# Substitutions in a minibinder against a histidine phosphatase family protein

The target is a histidine phosphatase family protein from Erysipelotrichaceae.

Target sequence: MKLYVMRHGQTSRNKINHVLGRSDLPLDSTGFHQADTAGIKLGGVHFDAIYSSPLKRAYQTAQAVCRFQTNPAPILVDKRLIEQNFGIFEGIRREDETYQAEKKEYFMPFENGESYLDVAARVYHFLDDLTKESKKTRRENILITTHGGIARIIEAYFNGLSNDDFRTFFMKNCEVRVYDFPKQKSDRLKALDEFELEQLEKSIPELEKERKEMKSERWICSGCRPSDSKE

Starting minibinder sequence: MKILRMLKKVIKKLKKMLKKFQKEPGLDRPLVDAVKQGIDKIQDLYDNVTDENIDTFVDMIIEFIKKVTLGIRALVNQ

Backbone model:
């Protein structure tokens, strides 16, 4: 089976090199021409499933591909394919020094946004569900229309990118990358232990319970404000 | 405090998990680094925990556990 990953066509904000993120801009005239050109080129491939990010630019790109398909599959919108939320950096120039410094953080989210870890988690979850579906139903070709940041995470999923290759990864508007899918069974993840994950998850309600008890004991143990107990 | 001992045990479990990730040669390096950066931050906050910030710190650890386990389960279920 083949997975086709396509970056959306050009928007007006792509021209000026500003951060798009969750801004819901449509394709510009160049973007529609790019998408139509790619759709013509893909017309010899029948897609058994088509998934799109919920953002207009990605959905319009998928629609362009459908126009050149014989009996096209419906476009299924999946929110896990949406671009990273860049928070307060939405609309800022990509050259901004604060933005560039914060991009090196994979764990801490952008203020009012998402971290790399947040995005990777939802994209990997999507790919896992797609893998499970492929075991139930034979599909030969699947199309995803999405964003540069999402496509980079999918590339890393298949090929295990270094940090430098991840940071320099780039797809042109309407560029398509093709992967053999599902990913072949690999020993690379056998070191992950389900029991250890369960023990970590069990820590959540335990910490919540202990925190709640600490707060209750402070109020119950004092007939006055906690700071008065030493007087 | 009992909660500080509980937090220390959680940090130990996270570090043990990270060591397994770091040994996987084909694993995505940005993901491994994201987990490492999170654990390093959590360790730093644990070393500087106060009565004033402990509630925020507990929230951060809980959210980190949720994010990491969600991502890892997606990878394990392949």
């Amino acid at each position: 089976m083949k997975l086709y990953v396509m970056r959306h066509g050009q928007t007006s904000r792509n021209k000026i090199n500003h951060v798009l993120g969750r801004s819901d801009l449509p394709l510009d005239s160049t973007g529609f021409h790019q998408a139509d050109t790619a759709g013509i080129k893909l017309g010899g491939v029948h897609f058994d499933a088509i998934y799109s990010s919920p953002l207009k630019r990605a959905y319009q790109t998928a629609q362009a591909v459908c126009r050149f398909q014989t009996n096209p599959a419906p476009i299924l919108v999946d929110k896990r394919l949406i671009e990273q939320n860049f928070g307060i950096f939405e609309g800022i120039r990509r050259e901004d020094e604060t933005y560039q410094a914060e991009k090196k953080e994979y764990f801490m989210p952008f203020e009012n946004g998402e971290s790399y870890l947040d995005v990777a988690a939802r994209v990997y979850h999507f790919l896992d569900d797609l893998t499970k579906e492929s075991k139930k139903t034979r599909r030969e070709n699947i199309l995803i229309t999405t964003h540069g940041g999402i496509a980079r995470i999918i590339e890393a999923y298949f090929n295990g990118l270094s940090n430098d290759d991840f940071r320099t990864f780039f797809m042109k508007n309407c560029e398509v990358r093709v992967y053999d899918f599902p990913k072949q069974k690999s020993d690379r993840l056998k070191a992950l232990d389900e029991f250890e994950l369960e023990q970590l998850e069990k820590s959540i309600p335990e910490l919540e319970k202990e925190r709640k008890e600490m707060k209750s004991e402070r109020w119950i143990c004092s007939g006055c404000r906690p700071s008065d107990s030493k007087e | 405090m009992k909660i500080l001992r509980m937090l220390k045990k959680v940090i130990k479990k996270l570090k043990k998990m990270l060591k397994k990730f770091q040994k996987e040669p084909g694993l995505d390096r940005p993901l491994v680094d994201a987990v490492k950066q999170g654990i390093d931050k959590i360790q730093d906050l644990y070393d500087n925990v106060t009565d004033e910030n402990i509630d925020t710190f507990v929230d951060m650890i809980i959210e980190f556990i949720k994010k990491v386990t969600l991502g890892i389960r997606a990878l394990v279920n392949q």

All structures and effects described here come from computational prediction, not from measurement.

Round 1. The binder receives L14D, D28L and R29Y. Leu14, in helix 1, rests on target Leu200, and loop residue Asp28 hydrogen-bonds to target Tyr116 and Tyr124. Arg29, in helix 2, lies against target Ser162 and shares a backbone hydrogen bond with Leu161. Predicted binding is reduced, and the starting design remains the incumbent, the best so far. Asp14 only grazes target Leu200, Leu28 turns to Leu189, and Tyr29 touches Leu161 and Ser162 without the backbone bond. Lost hydrogen bonds or a charge beside a leucine could be responsible, but the three effects cannot be separated.

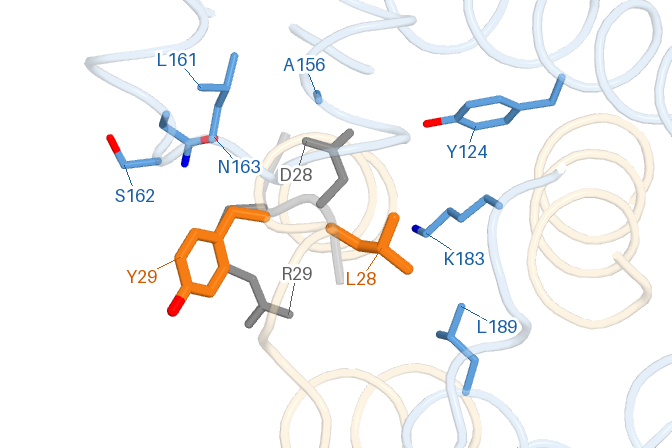
D28L and R29Y near target Tyr124, Leu161, Ser162 and Leu189, with old side chains in gray, new ones in orange and target residues in blue. Throughout, dashed lines are the polar contacts of just the one model drawn; a bond that most other predictions lack is treated as absent in the text.

Round 2. D28S alone replaces the loop aspartate that bonds to target Tyr116 and Tyr124. Predicted binding is improved, and this design becomes the incumbent. Ser28 gives up both bonds and settles against target Ala156 and Gly160. A small, uncharged residue probably fits this spot more easily than a carboxylate, which is costly to strip of water.

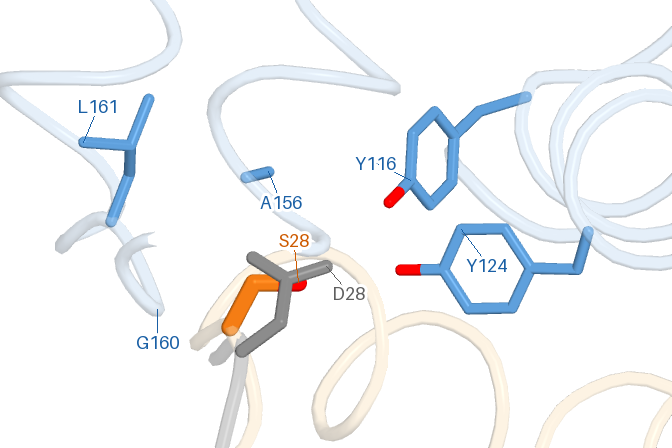
D28S with target Tyr116, Tyr124, Ala156, Gly160 and Leu161.

Round 3. A74L enlarges a helix 3 residue that touches target Tyr124 and Asp128. Computed binding goes up, and the substitution is carried forward. Leu74 spans Ala120, Ala121 and Tyr124 on a target helix, while some helix 1 contacts rearrange. The longer side chain likely covers surface that alanine cannot reach.

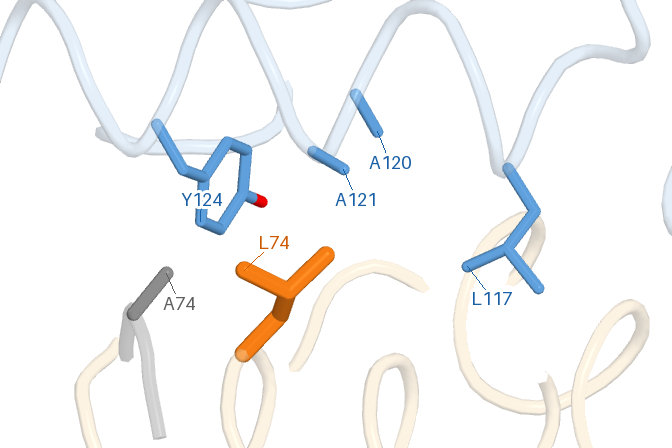
A74L with target Leu117, Ala120, Ala121 and Tyr124, the old binder laid onto the new pose.

Round 4. V10A, S28D and L31F are made together. Val10, in helix 1, brushes target Leu200, Ser203 and Leu207; Ser28 contacts Ala156; and Leu31, in helix 2, lies on Tyr116 and Tyr124. Computed binding goes down, so all three are discarded. Ala10 loses target Leu207, Asp28 stays on Ala156, and Phe31 trades Tyr116 for Leu117. Round 2 makes the restored aspartate a suspect, although the other substitutions may contribute.

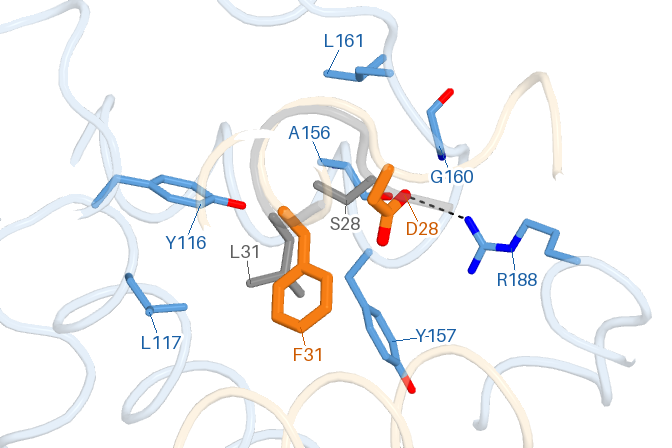
S28D and L31F with target Tyr116, Leu117, Ala156 and Tyr157.

Round 5. D33E lengthens a helix 2 residue that lies against target Tyr106 and hydrogen-bonds to Asn163. Predicted binding is unchanged, and the incumbent stays. Glu33 touches both residues without the hydrogen bond, which suggests that this bond contributes little.

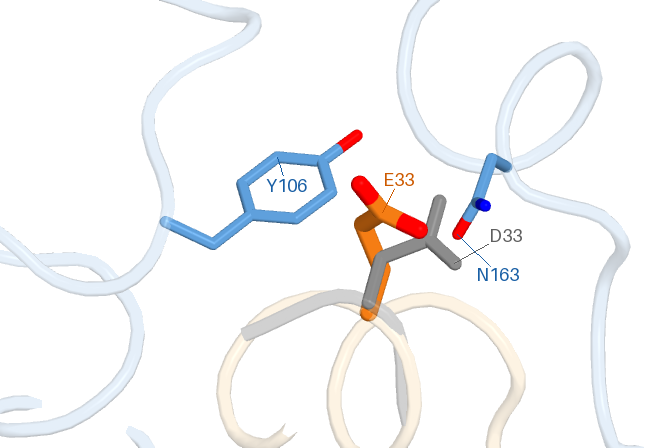
D33E with target Tyr106 and Asn163.

Round 6. T56E alters a helix 3 residue with no lasting target contact. Computed binding holds level, so Thr56 is kept. The glutamate finds no partner either, and its charge presumably stays in solvent.

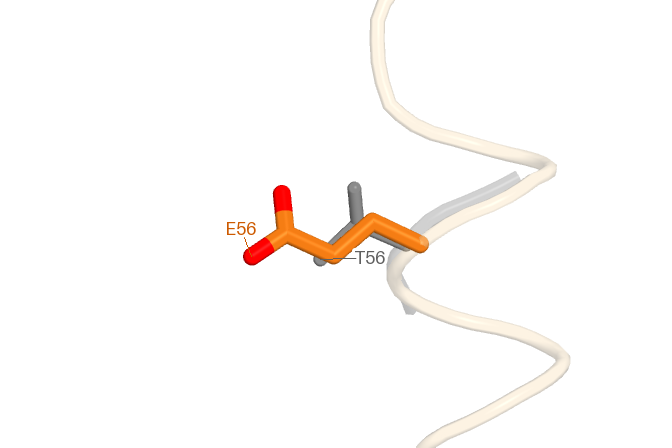
T56E, with no target residue close enough to be drawn.

Round 7. L14Q puts an amide in place of the helix 1 leucine that rests on target Leu200. The incumbent stands, as predicted binding is about the same. Gln14 still contacts Leu200, probably through its methylene groups, so a fully nonpolar side chain seems unnecessary here.

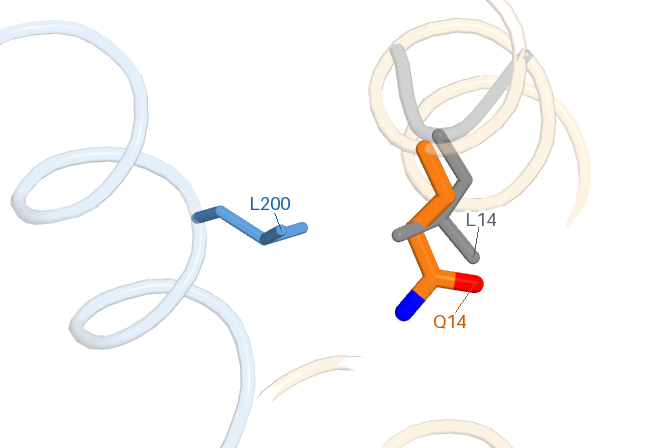
L14Q with target Leu200.

Round 8. L7V shortens the helix 1 side chain that meets target Leu207. Predicted binding is unchanged, and Leu7 stays. Valine hardly reaches Leu207, so this contact appears to be a minor one.

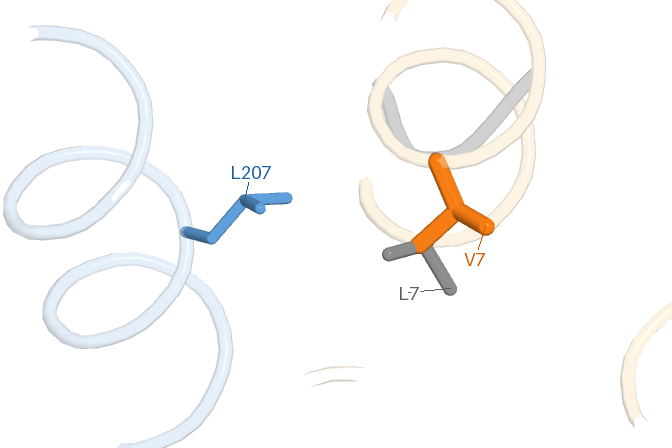
L7V with target Leu207.

Round 9. A34L adds bulk in helix 2, where alanine touches target Tyr106. Computed binding goes neither up nor down, and the substitution is set aside. Leu34 reaches target Tyr106, Phe107, Tyr116 and Leu117. There is evidently room for it, but the contacts do not explain why the extra packing earns nothing.

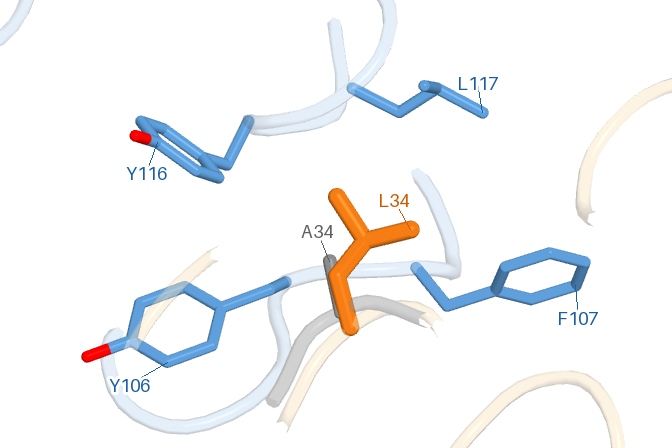
A34L with target Tyr106, Phe107, Tyr116 and Leu117.

Round 10. L70V trims a helix 3 residue lying on target Ala121. With predicted binding unchanged, the incumbent is retained. Val70 only skims Ala121, implying that little depends on this contact.

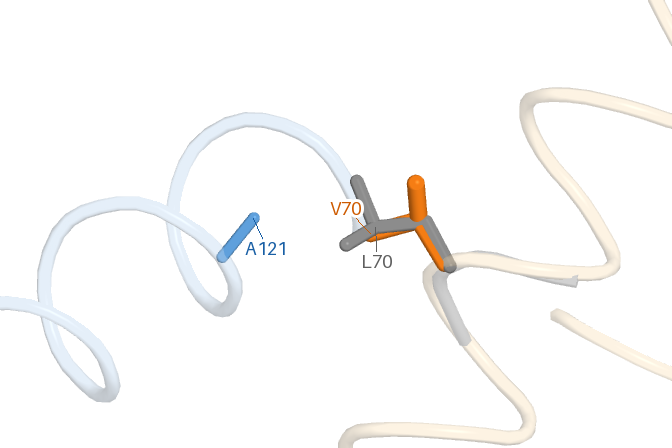
L70V with target Ala121.

Round 11. This round combines D33N, F64Y and Q78H. Asp33 contacts target Tyr106 and bonds to Asn163; Phe64, in helix 3, lies on Phe107 and Met108; and the terminal Gln78 hydrogen-bonds to the backbone of Ala156 and Tyr157. Computed binding stays about level, and none is kept. Asn33 and Tyr64 retain their neighbors, though the Asn163 bond is lost. His78 lies against target Tyr124 and Tyr157, bonds to Asp128, and reaches Lys183 through its backbone. Each substitution may be harmless, or gains and losses may cancel.

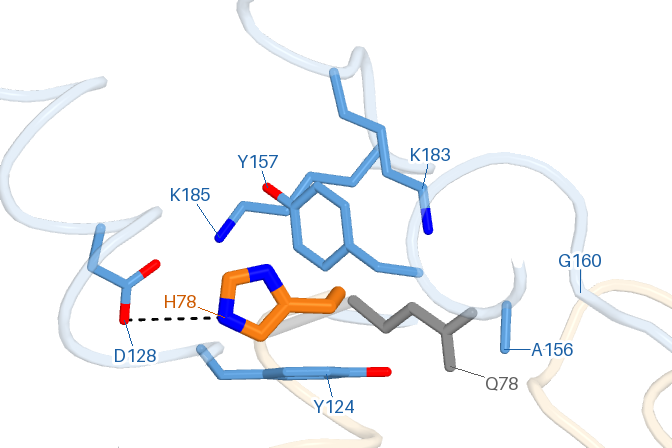
Q78H with target Tyr124, Asp128, Ala156, Tyr157 and Lys183.

Round 12. V76M changes a residue near the end of helix 3 that touches target Leu197. Predicted binding is unchanged, so valine remains. Met76 adds target Leu189, Asp193 and Glu194, while binder Asn77 loses a backbone hydrogen bond to target Lys185. That loss, or the cost of ordering a flexible side chain, may offset the wider contact.

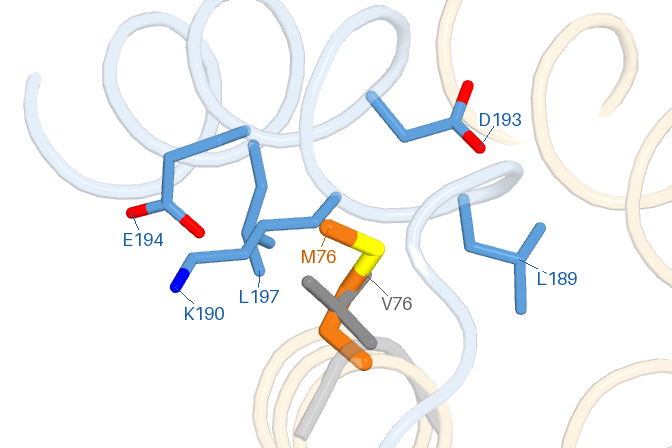
V76M with target Leu189, Asp193, Glu194 and Leu197.

Round 13. K41A removes a helix 2 lysine that forms a salt bridge with target Glu105 and lies across Phe107 and Met108. Computed binding is essentially unaffected, and the incumbent carries on. Ala41 has no persistent target contact. Surface salt bridges compete with water, which may be why this one is dispensable.

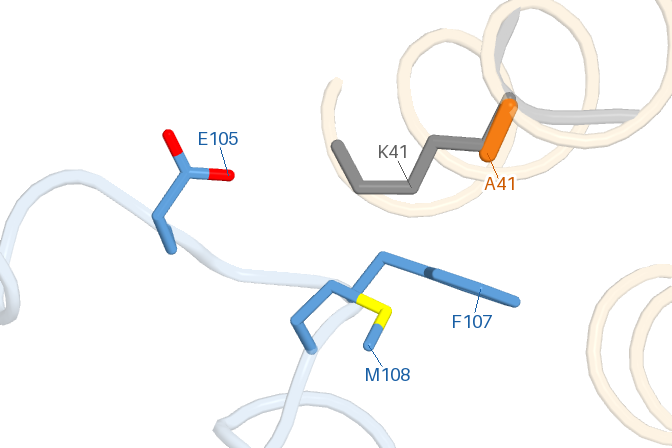
K41A with target Glu105, Phe107 and Met108.

Round 14. T69Y places a ring in helix 3, where threonine meets target Leu200, Glu201 and Ile204. Predicted binding is unchanged, and Thr69 is kept. Tyr69 adds target Leu197 and a hydrogen bond to Glu201. However, binder Ile65 and Ile72 lose contacts and Arg73 loses its salt bridge to target Glu194, so the ring may simply redistribute the interactions.

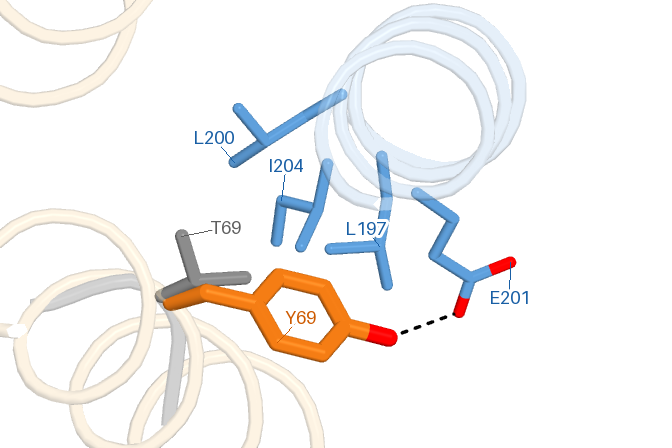
T69Y with target Leu197, Leu200, Glu201 and Ile204.

Round 15. G26Q adds a side chain at a loop position that only just reaches target Gly160. No real change in predicted binding follows, and glycine stays. Gln26 is equally remote, and the loop apparently does not need glycine's flexibility.

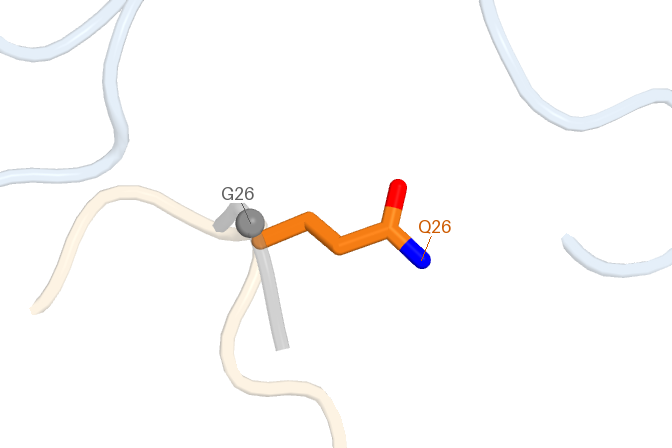
G26Q, with no target residue close enough to be drawn.

Round 16. G38Y replaces a helix 2 glycine in faint contact with target Phe107. Computed binding goes down sharply, and the substitution is rejected. Tyr38 lies on target Phe107 and Leu117 and hydrogen-bonds to the Phe107 backbone. Meanwhile binder Asp33 and Ala34 lose target Tyr106, and Gln37 loses its bond to the Lys104 backbone. The ring probably acts as a wedge, disturbing the fit of helix 2 despite its own new contacts.

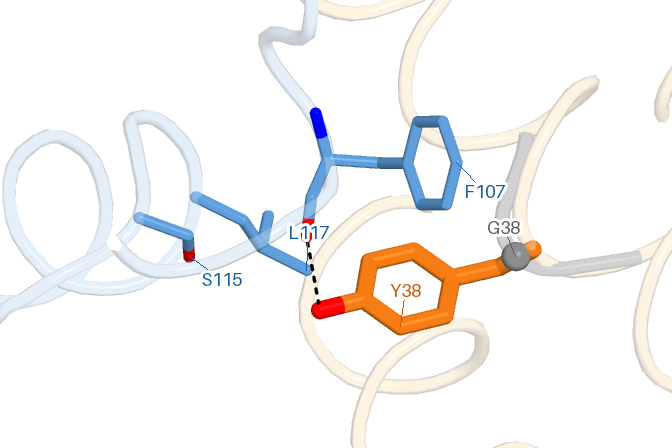
G38Y with target Phe107, Ser115 and Leu117.

Round 17. L7F, P30V and F57K are introduced together. Leu7 touches target Leu207; Pro30, early in helix 2, sits among Tyr106, Tyr116 and Phe166; and Phe57, in helix 3, has no stable target contact. Predicted binding is improved, and all three enter the incumbent. Phe7 stays on target Leu207, and Lys57 remains out of contact. Val30 keeps the aromatic neighbors and adds packing and a backbone hydrogen bond with target Asn163, while binder Ser28 and Arg29 gain backbone bonds to target Gly160. Valine offers the backbone NH that proline lacks, which is a plausible explanation, but no substitution here is tested alone.

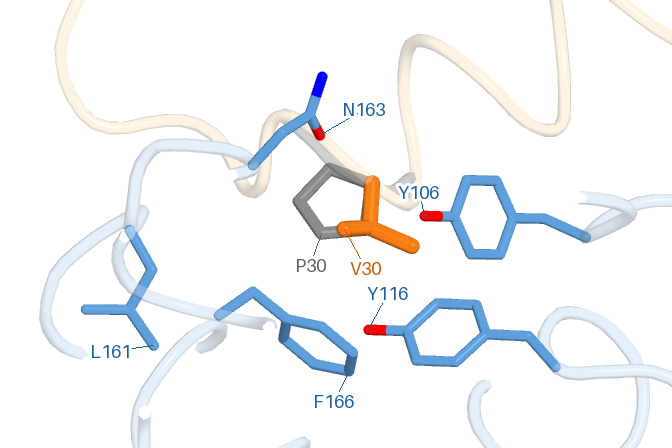
P30V with target Tyr106, Tyr116, Leu161, Asn163 and Phe166.

Round 18. L74Q replaces the leucine spanning target Ala120, Ala121 and Tyr124. Predicted binding is unchanged, so Leu74 stays. Gln74 touches target Ala121, Tyr124 and His125 and hydrogen-bonds to the His125 backbone, while binder Ser28 and Arg29 each lose a backbone bond. Taken with round 3, this suggests that reach matters more here than strict hydrophobicity.

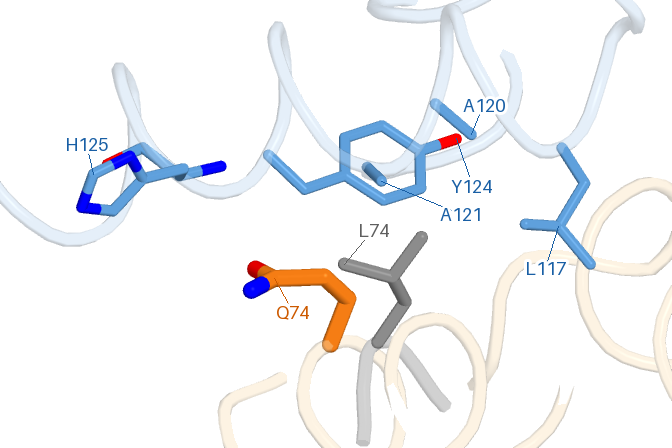
L74Q with target Ala120, Ala121, Tyr124 and His125.

The best design is the incumbent from round 17, carrying L7F, D28S, P30V, F57K and A74L. Its predicted binding is greatly improved over the start, and its interface is modelled with confidence.

Final sequence: MKILRMFKKVIKKLKKMLKKFQKEPGLSRVLVDAVKQGIDKIQDLYDNVTDENIDTKVDMIIEFIKKVTLGIRLLVNQ

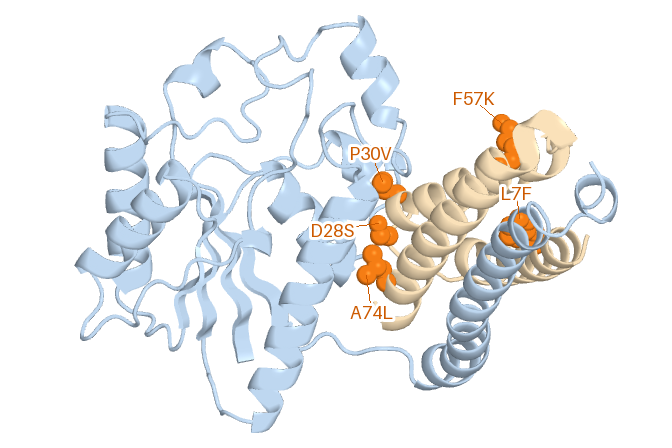
The whole final complex, with the target in pale blue, the binder in pale orange and the side chains that differ from the start as orange spheres.

The predictions favor a binder that grips two regions of this target. In the first, binder position 28 does best with small, neutral serine against target Ala156 and Gly160. Position 74 wants a side chain longer than alanine, leucine or glutamine, on target Ala121 and Tyr124. Valine at position 30 suits target Tyr106, Tyr116 and Phe166, with backbone hydrogen bonds to Gly160, Leu161 and Asn163 anchoring this stretch of the binder, though valine's own contribution is uncertain.

In the second region, binder Met6, Phe7, Met17, Ile62, Ile65 and Ile72 supply nonpolar cover for target Leu197 and Leu207. Binder Asp55 and Asp59 pair with target Arg211, and binder Arg73 with target Glu194 and Glu201. Of these, only position 7 is varied, so the rest are supported by the modelled structure alone.

The predictions argue against aspartate at position 28 and, most strongly, against a bulky ring in place of Gly38. Larger side chains at positions 34, 69 and 76 are tolerated but bring no computed gain. Added contacts seem to help only when they preserve the fit of the surrounding helices.